# Mutations in a minibinder for an actinomycete N-acetyltransferase

The target is an N-acetyltransferase from Actinomycetes.

Target sequence: MLRALRGTPAERESPLHVWACGPGGELAGGLVGHTWTAWLHVAHLWVDARHRGAGLGSRLLAEAERVARDERGCTRVRLETWDFQAPGFYRRHGYEVVCVIEDYPPGITEYTLTKRLTHEPG

Starting binder sequence: SYERLEEILEILADAMREADDEEKEELISIFINALDEIYELYEDADIEIDEDEIEFVVPESYEEIREFFEEGARRLLRALGRMEEEFRDGDAR

All structures and binding effects described here are predicted by computation rather than measured in a laboratory.

## Glu55Lys, Phe56Leu and Pro59Thr

Placed in the starting design, Glu55Lys, Phe56Leu and Pro59Thr favorably shift predicted binding. All lie in the binder strand that pairs with the target's sheet. Lys55 keeps the backbone pairing with target Cys21, and Leu56 packs like the phenylalanine against target Val18, Ala20, Arg59, Leu60 and Glu63, though it no longer reaches the target's own Leu56.

Pro59 only rested on target His17 and Trp19, whereas Thr59 pairs with the His17 backbone and hydrogen-bonds to Trp19. Proline lacks an amide hydrogen, so its replacement plausibly extends the sheet, although the mutations are not tested separately. This mutant becomes the template, the best design so far, on which further mutations are made.

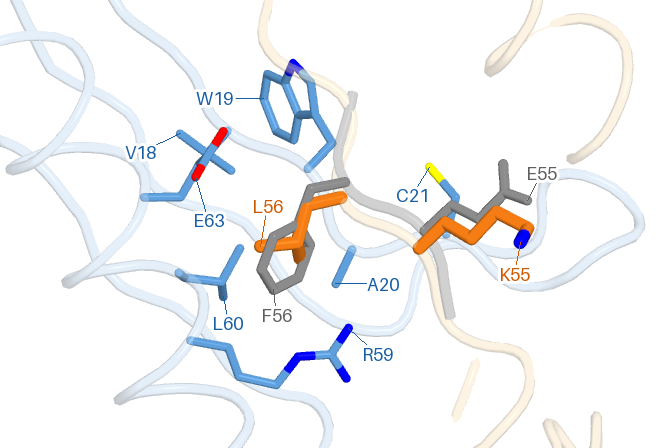
Phe56Leu and Glu55Lys near target Val18, Cys21 and Leu60, with old side chains gray, new ones orange and target residues blue. Dashes in these pictures mark polar contacts in a single prediction; only those that persist from model to model count as bonds in the text.

## Tyr39Arg, Glu53Arg and Leu56Gly

Seemingly, the Tyr39Arg, Glu53Arg, Leu56Gly mutant has far lower predicted affinity than the template. In the template, Tyr39 of helix 2 lies against target Trp46 and Asp48, and loop residue Glu53 touches target Pro23. The mutant cannot be placed reliably on the target. Glycine removes the packing side chain at 56 and loosens the strand, a likely contributor.

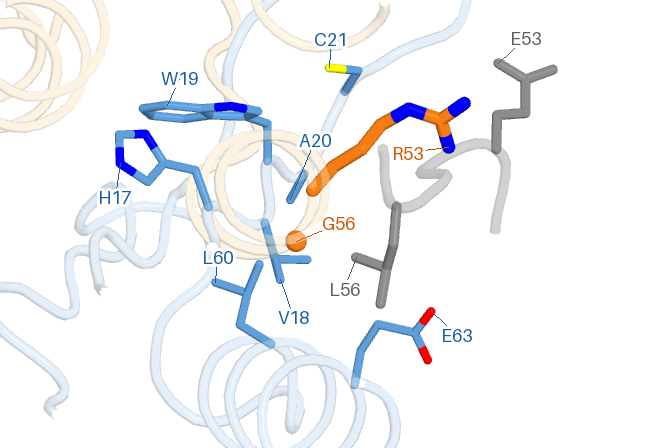
Leu56Gly and Glu53Arg, overlaid on the template's pose, near target Val18, Ala20 and Leu60.

## Leu35Glu, Glu51Asp and Arg75Tyr

With Leu35Glu, Glu51Asp and Arg75Tyr in place, the binder roughly matches the template in predicted binding. Glu35 in helix 2 hydrogen-bonds to target Trp46, where leucine made no lasting contact, and Asp51 preserves the loop's hydrogen bond to target His51. Tyr75 in helix 3 still touches target Gly24 but trades Gly25 for packing and a hydrogen bond with Glu26. The new bonds may only repay the cost of displacing water, and the template is retained.

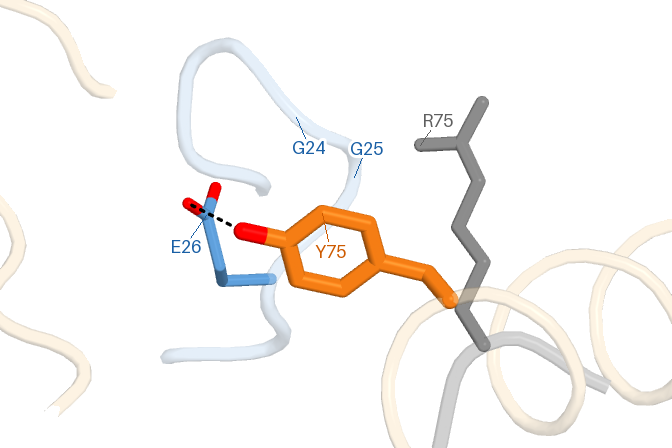
Arg75Tyr beside target Gly24, Gly25 and Glu26.

## Glu53Ile

Relative to the template, Glu53Ile is predicted to disfavor complex formation. Both side chains touch target Pro23, and binder Asp36 gains contact with target Trp46, so the contacts do not explain the decline. This loop position may simply suit glutamate better than a hydrophobic residue.

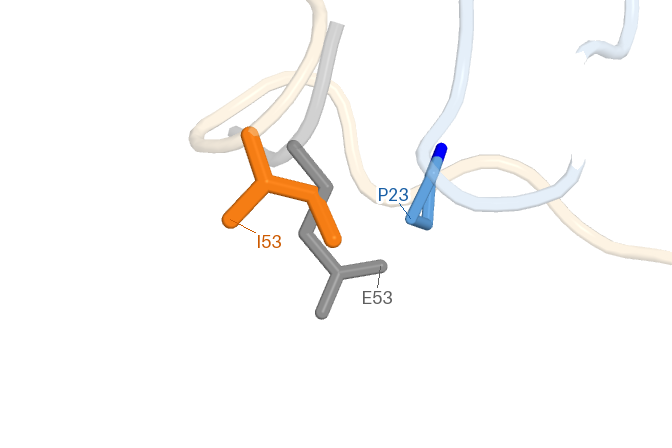
Glu53Ile beside target Pro23.

## Glu53Phe and Arg75Ile

Glu53Phe and Arg75Ile, when placed in the template, unfavorably shift computed binding. The original residues flank a target loop, Glu53 at Pro23 and Arg75 at Gly24 and Gly25. The mutant's pose is uncertain, but the result agrees with Glu53Ile in suggesting that hydrophobic bulk does not help here.

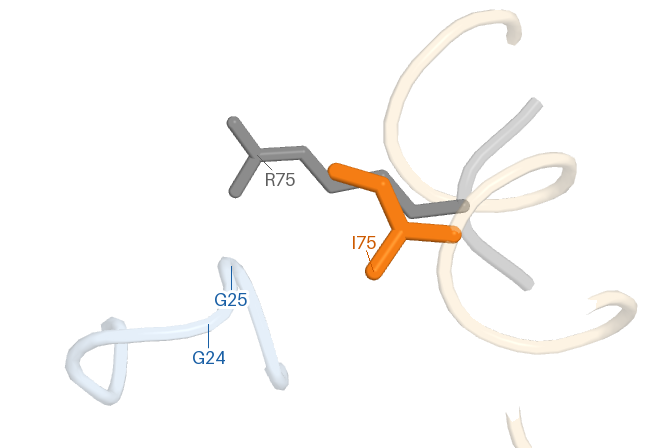
Arg75Ile near target Gly24 and Gly25.

## Val58Ser and Glu60Met

The Val58Ser, Glu60Met mutant's predicted affinity is far below the template's. Val58 in the strand fits against target Val18, Glu63 and Val67, and Glu60 just beyond it forms a salt bridge with target Arg72. No dependable pose emerges. Serine offers less nonpolar surface and methionine has no charge, so either could weaken this end of the strand.

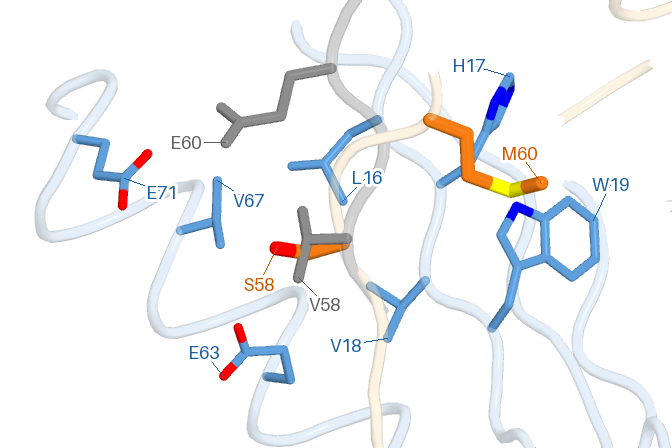
Val58Ser and Glu60Met near target Val18, Glu63, Val67 and Glu71.

## Glu25Ala, Phe68Trp and Arg75Tyr

Carrying Glu25Ala, Phe68Trp and Arg75Tyr, the binder is expected to underperform the template. Alanine cannot keep the salt bridge from Glu25 in helix 2 to target Arg12. Tryptophan may crowd the site where Phe68 of helix 3 meets target Trp19, Cys21 and Leu27, though the mutant's placement is too uncertain to confirm this. Tyr75 was tolerated in an earlier combination, making it a less likely cause.

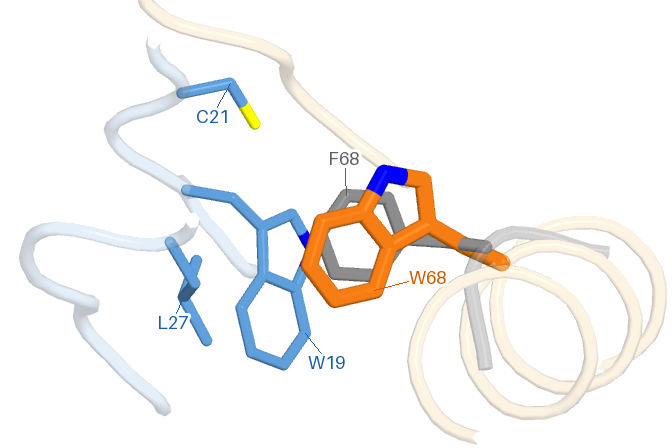
Phe68Trp near target Trp19, Cys21 and Leu27.

## Tyr42Lys and Phe69Lys

Compared with the template, Tyr42Lys and Phe69Lys seem to disfavor the modelled complex. Tyr42 in helix 2 leans on target Glu26, and Phe69 in helix 3 on target Trp19. The mutant has no well-defined binding mode. Exchanging these rings for flexible, charged chains probably costs packing, perhaps within the binder too.

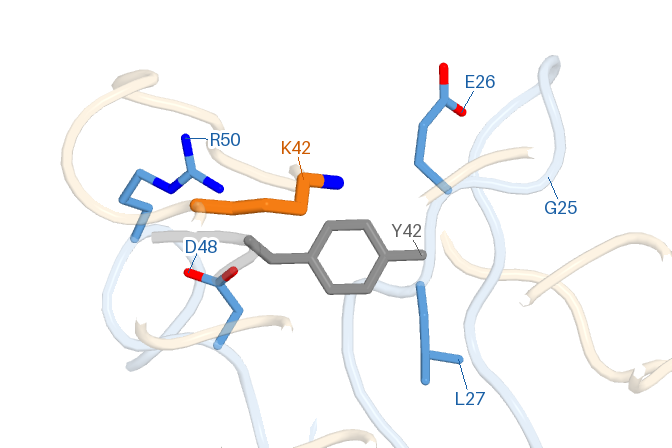
Tyr42Lys, overlaid on the template's pose, near target Glu26, Asp48 and Arg50.

## Glu25Gln, Glu51Asn and Leu56Ala

Introduced into the template, Glu25Gln, Glu51Asn and Leu56Ala shift predicted binding very unfavorably. The amides remove the charges that face target Arg12 and His51, and alanine is too short to replace leucine against target Val18, Ala20 and Leu60. As with the Leu56Gly combination, no trustworthy pose results, which points toward position 56 without isolating it.

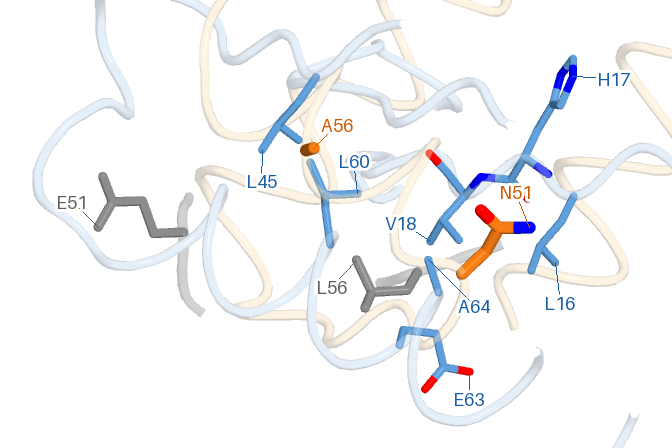
Leu56Ala and Glu51Asn, overlaid on the template's pose, with target Val18, Leu60 and Glu63.

## Glu25Asn

The Glu25Asn mutant appears to have higher computed affinity than the template. The salt bridge to target Arg12 disappears, and asparagine finds no steady partner. Elsewhere, binder Asp46 gains a salt bridge with target Arg50, while binder Ile32 loses touch with target His44. These contacts do not clearly explain the gain, but the Arg12 bridge is evidently dispensable. This mutant becomes the template.

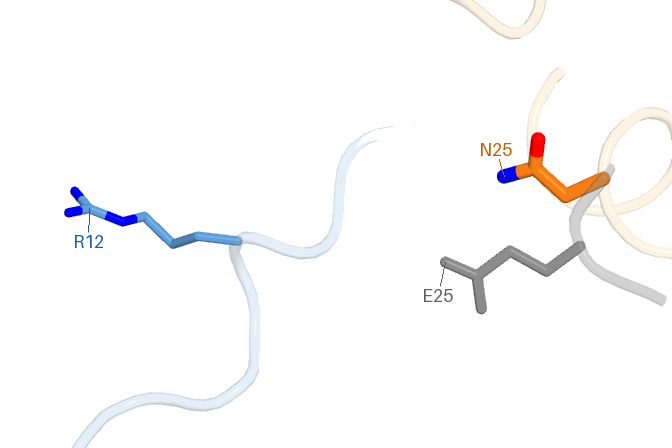
Glu25Asn near target Arg12.

## Glu60Ile, Phe68Tyr and Phe69Asn

With Glu60Ile, Phe68Tyr and Phe69Asn, the binder is predicted to underperform the template by a wide margin. Isoleucine cannot form the salt bridge to target Arg72, and the helix 3 mutations bring polar groups to where phenylalanines cover target Trp19. Either change could be costly, and the unresolved pose does not distinguish them.

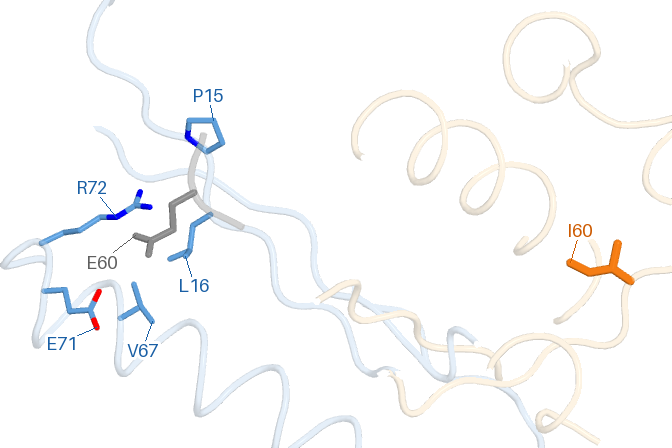
Glu60Ile, overlaid on the template's pose, near target Val67, Glu71 and Arg72.

## Ile32Phe, Ile54Pro and Gly72Lys

Relative to the template, Ile32Phe, Ile54Pro and Gly72Lys are predicted to favor complex formation. In helix 2, Ile32 reached only the target's Val32, while Phe32 spreads across target Trp19, Gly30, Leu31, Val32 and Trp46. A ring suits this surface because the target glycine leaves room between larger side chains.

Pro54 keeps the isoleucine's contacts with target Ala20, His51, Leu56 and Arg59, adds Ala28, and may stiffen the loop entering the strand. In helix 3, where Gly72 had no stable contact, Lys72 lies along target Leu27 and hydrogen-bonds to the Gly25 backbone. Binder Asn25 also gains a hydrogen bond to target His17. The credit is shared, and all three mutations enter the template.

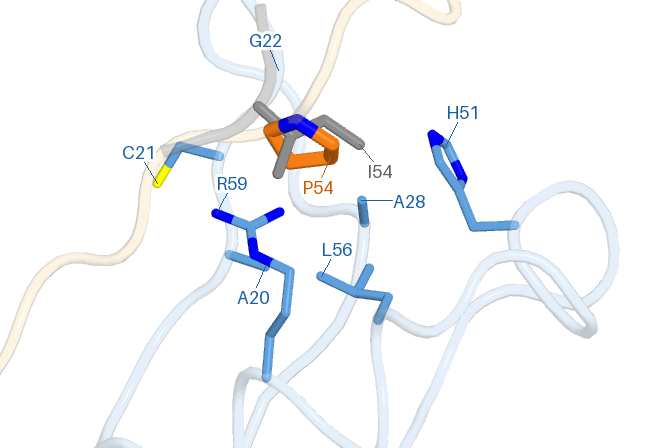
Ile54Pro among target Ala20, Ala28, His51, Leu56 and Arg59.

## Asp46Gly, Ile49Leu and Asp50Pro

Asp46Gly, Ile49Leu and Asp50Pro, placed in the template, shift modelled binding sharply for the worse. All sit in the loop before the strand. Position 46 makes no steady contact in either form, Leu49 keeps target Glu26 but loses Arg50, and Pro50 touches target Pro23 as aspartate did. Binder Asn25 also loses its bond to target His17. Such modest changes suggest an additional cost in loop conformation, to which glycine and proline both matter.

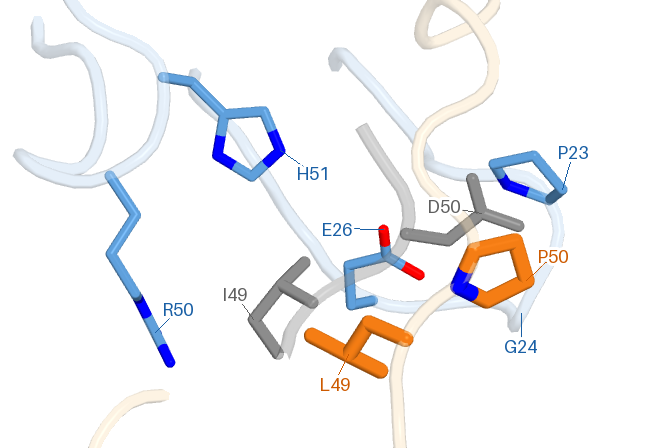
Asp50Pro and Ile49Leu near target Pro23, Glu26 and Arg50.

## Met83Val

Predicted affinity is much lower for the Met83Val mutant than for the template. Neither residue makes steady contact with the target from this position in helix 3, yet binder Ile28 loses target His17 and binder Ser29 loses target His44. The effect is presumably indirect: β-branched valine suits helices less well than methionine and may disturb the binder's own packing.

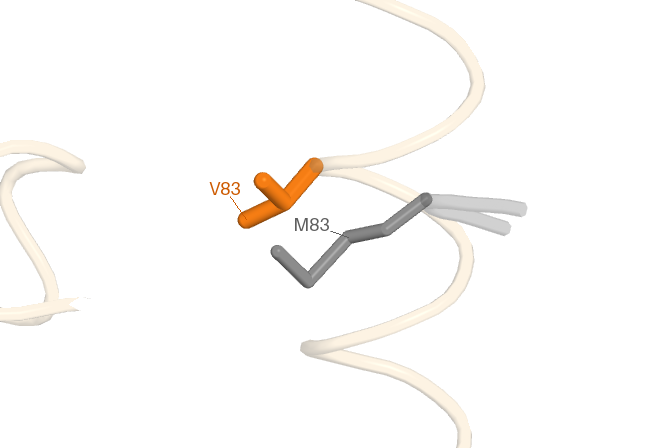
Met83Val, with no target residue close enough to be drawn.

## Leu35Phe and Asp50Asn

With Leu35Phe and Asp50Asn in place, the binder falls far short of the template in predicted binding. Leu35 now packs against target Leu27 and Trp46, but Phe35 retains only Leu27. Asn50 still touches target Pro23. Binder Asn25 loses target His17 and Val32, hinting that the larger ring displaces helix 2, although the lost charge at 50 may also matter.

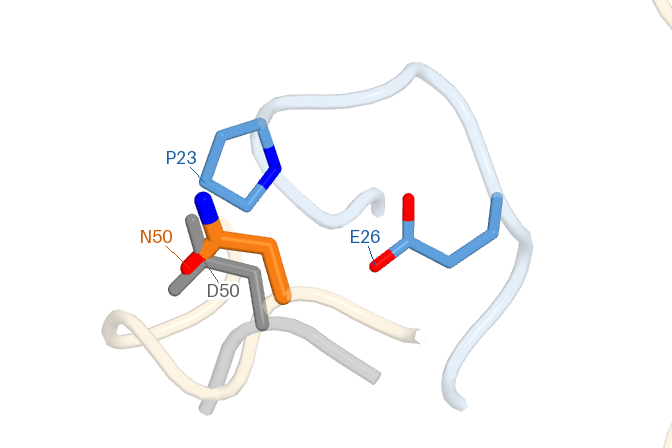
Asp50Asn beside target Pro23 and Glu26.

## Glu22Lys, Thr59Ala and Glu60Ala

Against the template, Glu22Lys, Thr59Ala and Glu60Ala strongly disfavor the predicted complex. Position 22 in helix 2 has no steady target partner either way. Ala59 preserves backbone pairing with target His17 but loses the hydrogen bond and packing with Trp19. Ala60 makes a backbone hydrogen bond to target Arg72 in place of the salt bridge. Backbone bonds alone seem insufficient here.

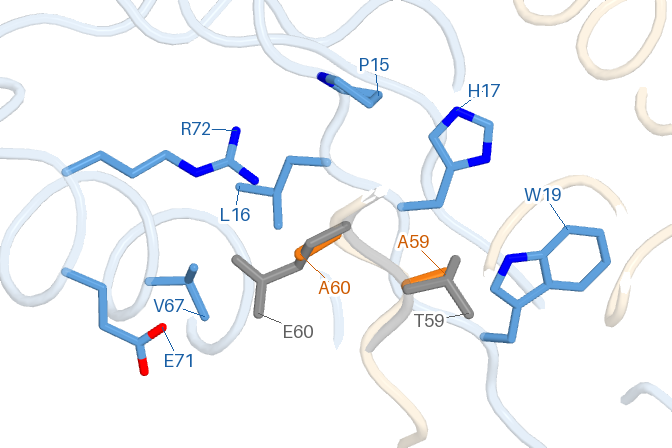
Thr59Ala and Glu60Ala near target His17, Trp19 and Arg72.

## Tyr42Ala, Asp50Pro and Glu60Arg

In the template, Tyr42Ala, Asp50Pro and Glu60Arg cause a large unfavorable shift in computed binding. Position 42 has no lasting target contact before or after, and residue 50 moves from target Pro23 to Glu26. Arg60 forms a salt bridge with target Glu71, but gives up the one with Arg72 and approaches the like charge of target Arg66. The reversed charge may be a poor trade, though Asp50Pro also featured in an earlier steep decline.

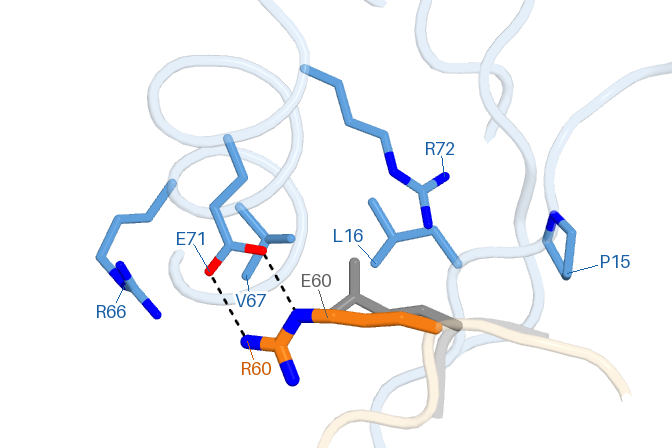
Glu60Arg among target Arg66, Glu71 and Arg72.

## Ser29Val and Asn33Gly

The Ser29Val, Asn33Gly mutant's expected affinity is higher than the template's. Both positions in helix 2 face target His44. Val29 packs against its ring without serine's hydrogen bond, and Gly33 gives up asparagine's glancing contact. Binder Phe32 now reaches His44 while leaving target Leu31. Nonpolar packing and freed space may together let the helix sit better. This mutant becomes the template.

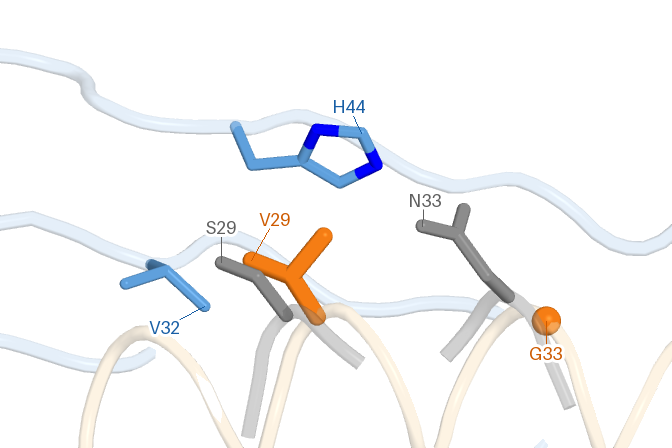
Ser29Val and Asn33Gly near target Val32 and His44.

## Phe31Val, Leu56Lys and Phe68Val

With Phe31Val, Leu56Lys and Phe68Val, the binder is predicted to underperform the template severely. The valines shrink rings that meet target Leu27 from helices 2 and 3, and lysine brings a positive charge toward target Val18, Leu60 and Arg59. No convincing pose is found, and lost packing and charge burial are both plausible causes.

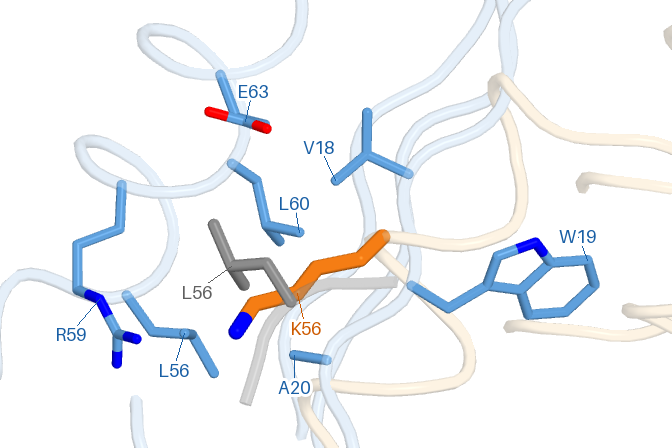
Leu56Lys, overlaid on the template's pose, near target Val18, Arg59, Leu60 and Glu63.

## What the target wants from a binder

The best design carries Glu25Asn, Ser29Val, Ile32Phe, Asn33Gly, Ile54Pro, Glu55Lys, Phe56Leu, Pro59Thr and Gly72Lys. It has a confidently modelled interface and is predicted to bind far better than the starting design.

Final binder sequence: SYERLEEILEILADAMREADDEEKNELIVIFFGALDEIYELYEDADIEIDEDEPKLVVTESYEEIREFFEEKARRLLRALGRMEEEFRDGDAR

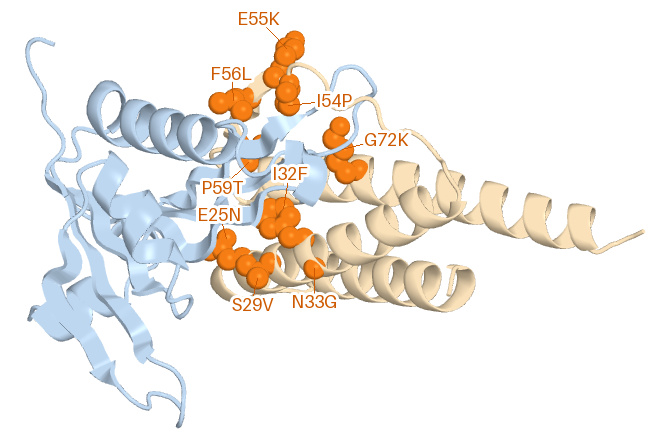
The final complex, with the target pale blue, the binder pale orange and side chains that differ from the start as orange spheres.

The predictions favor a binder strand whose residues 55, 57 and 59 pair with the backbone of target Cys21, Trp19 and His17. It is best served by proline at 54, hydrophobic leucine and valine at 56 and 58, a hydrogen-bonding threonine at 59, and glutamate at 60 facing target Arg72.

On the helices, they favor phenylalanines at 31, 32 and 68, with Leu35, against the surface formed by target Trp19, Leu27, Val32 and Trp46, and valine at 29 against target His44. At the margins, Asn25 and Lys72 supply hydrogen bonds to target His17 and Gly25.

They argue against tiny or charged residues at 56, hydrophobic residues at 53, replacing Asp50, Glu60 or Phe68, and valine at 83, away from the interface. Only the effects at 25, 53 and 83 are isolated by single mutations, so the other preferences are inferred from combinations.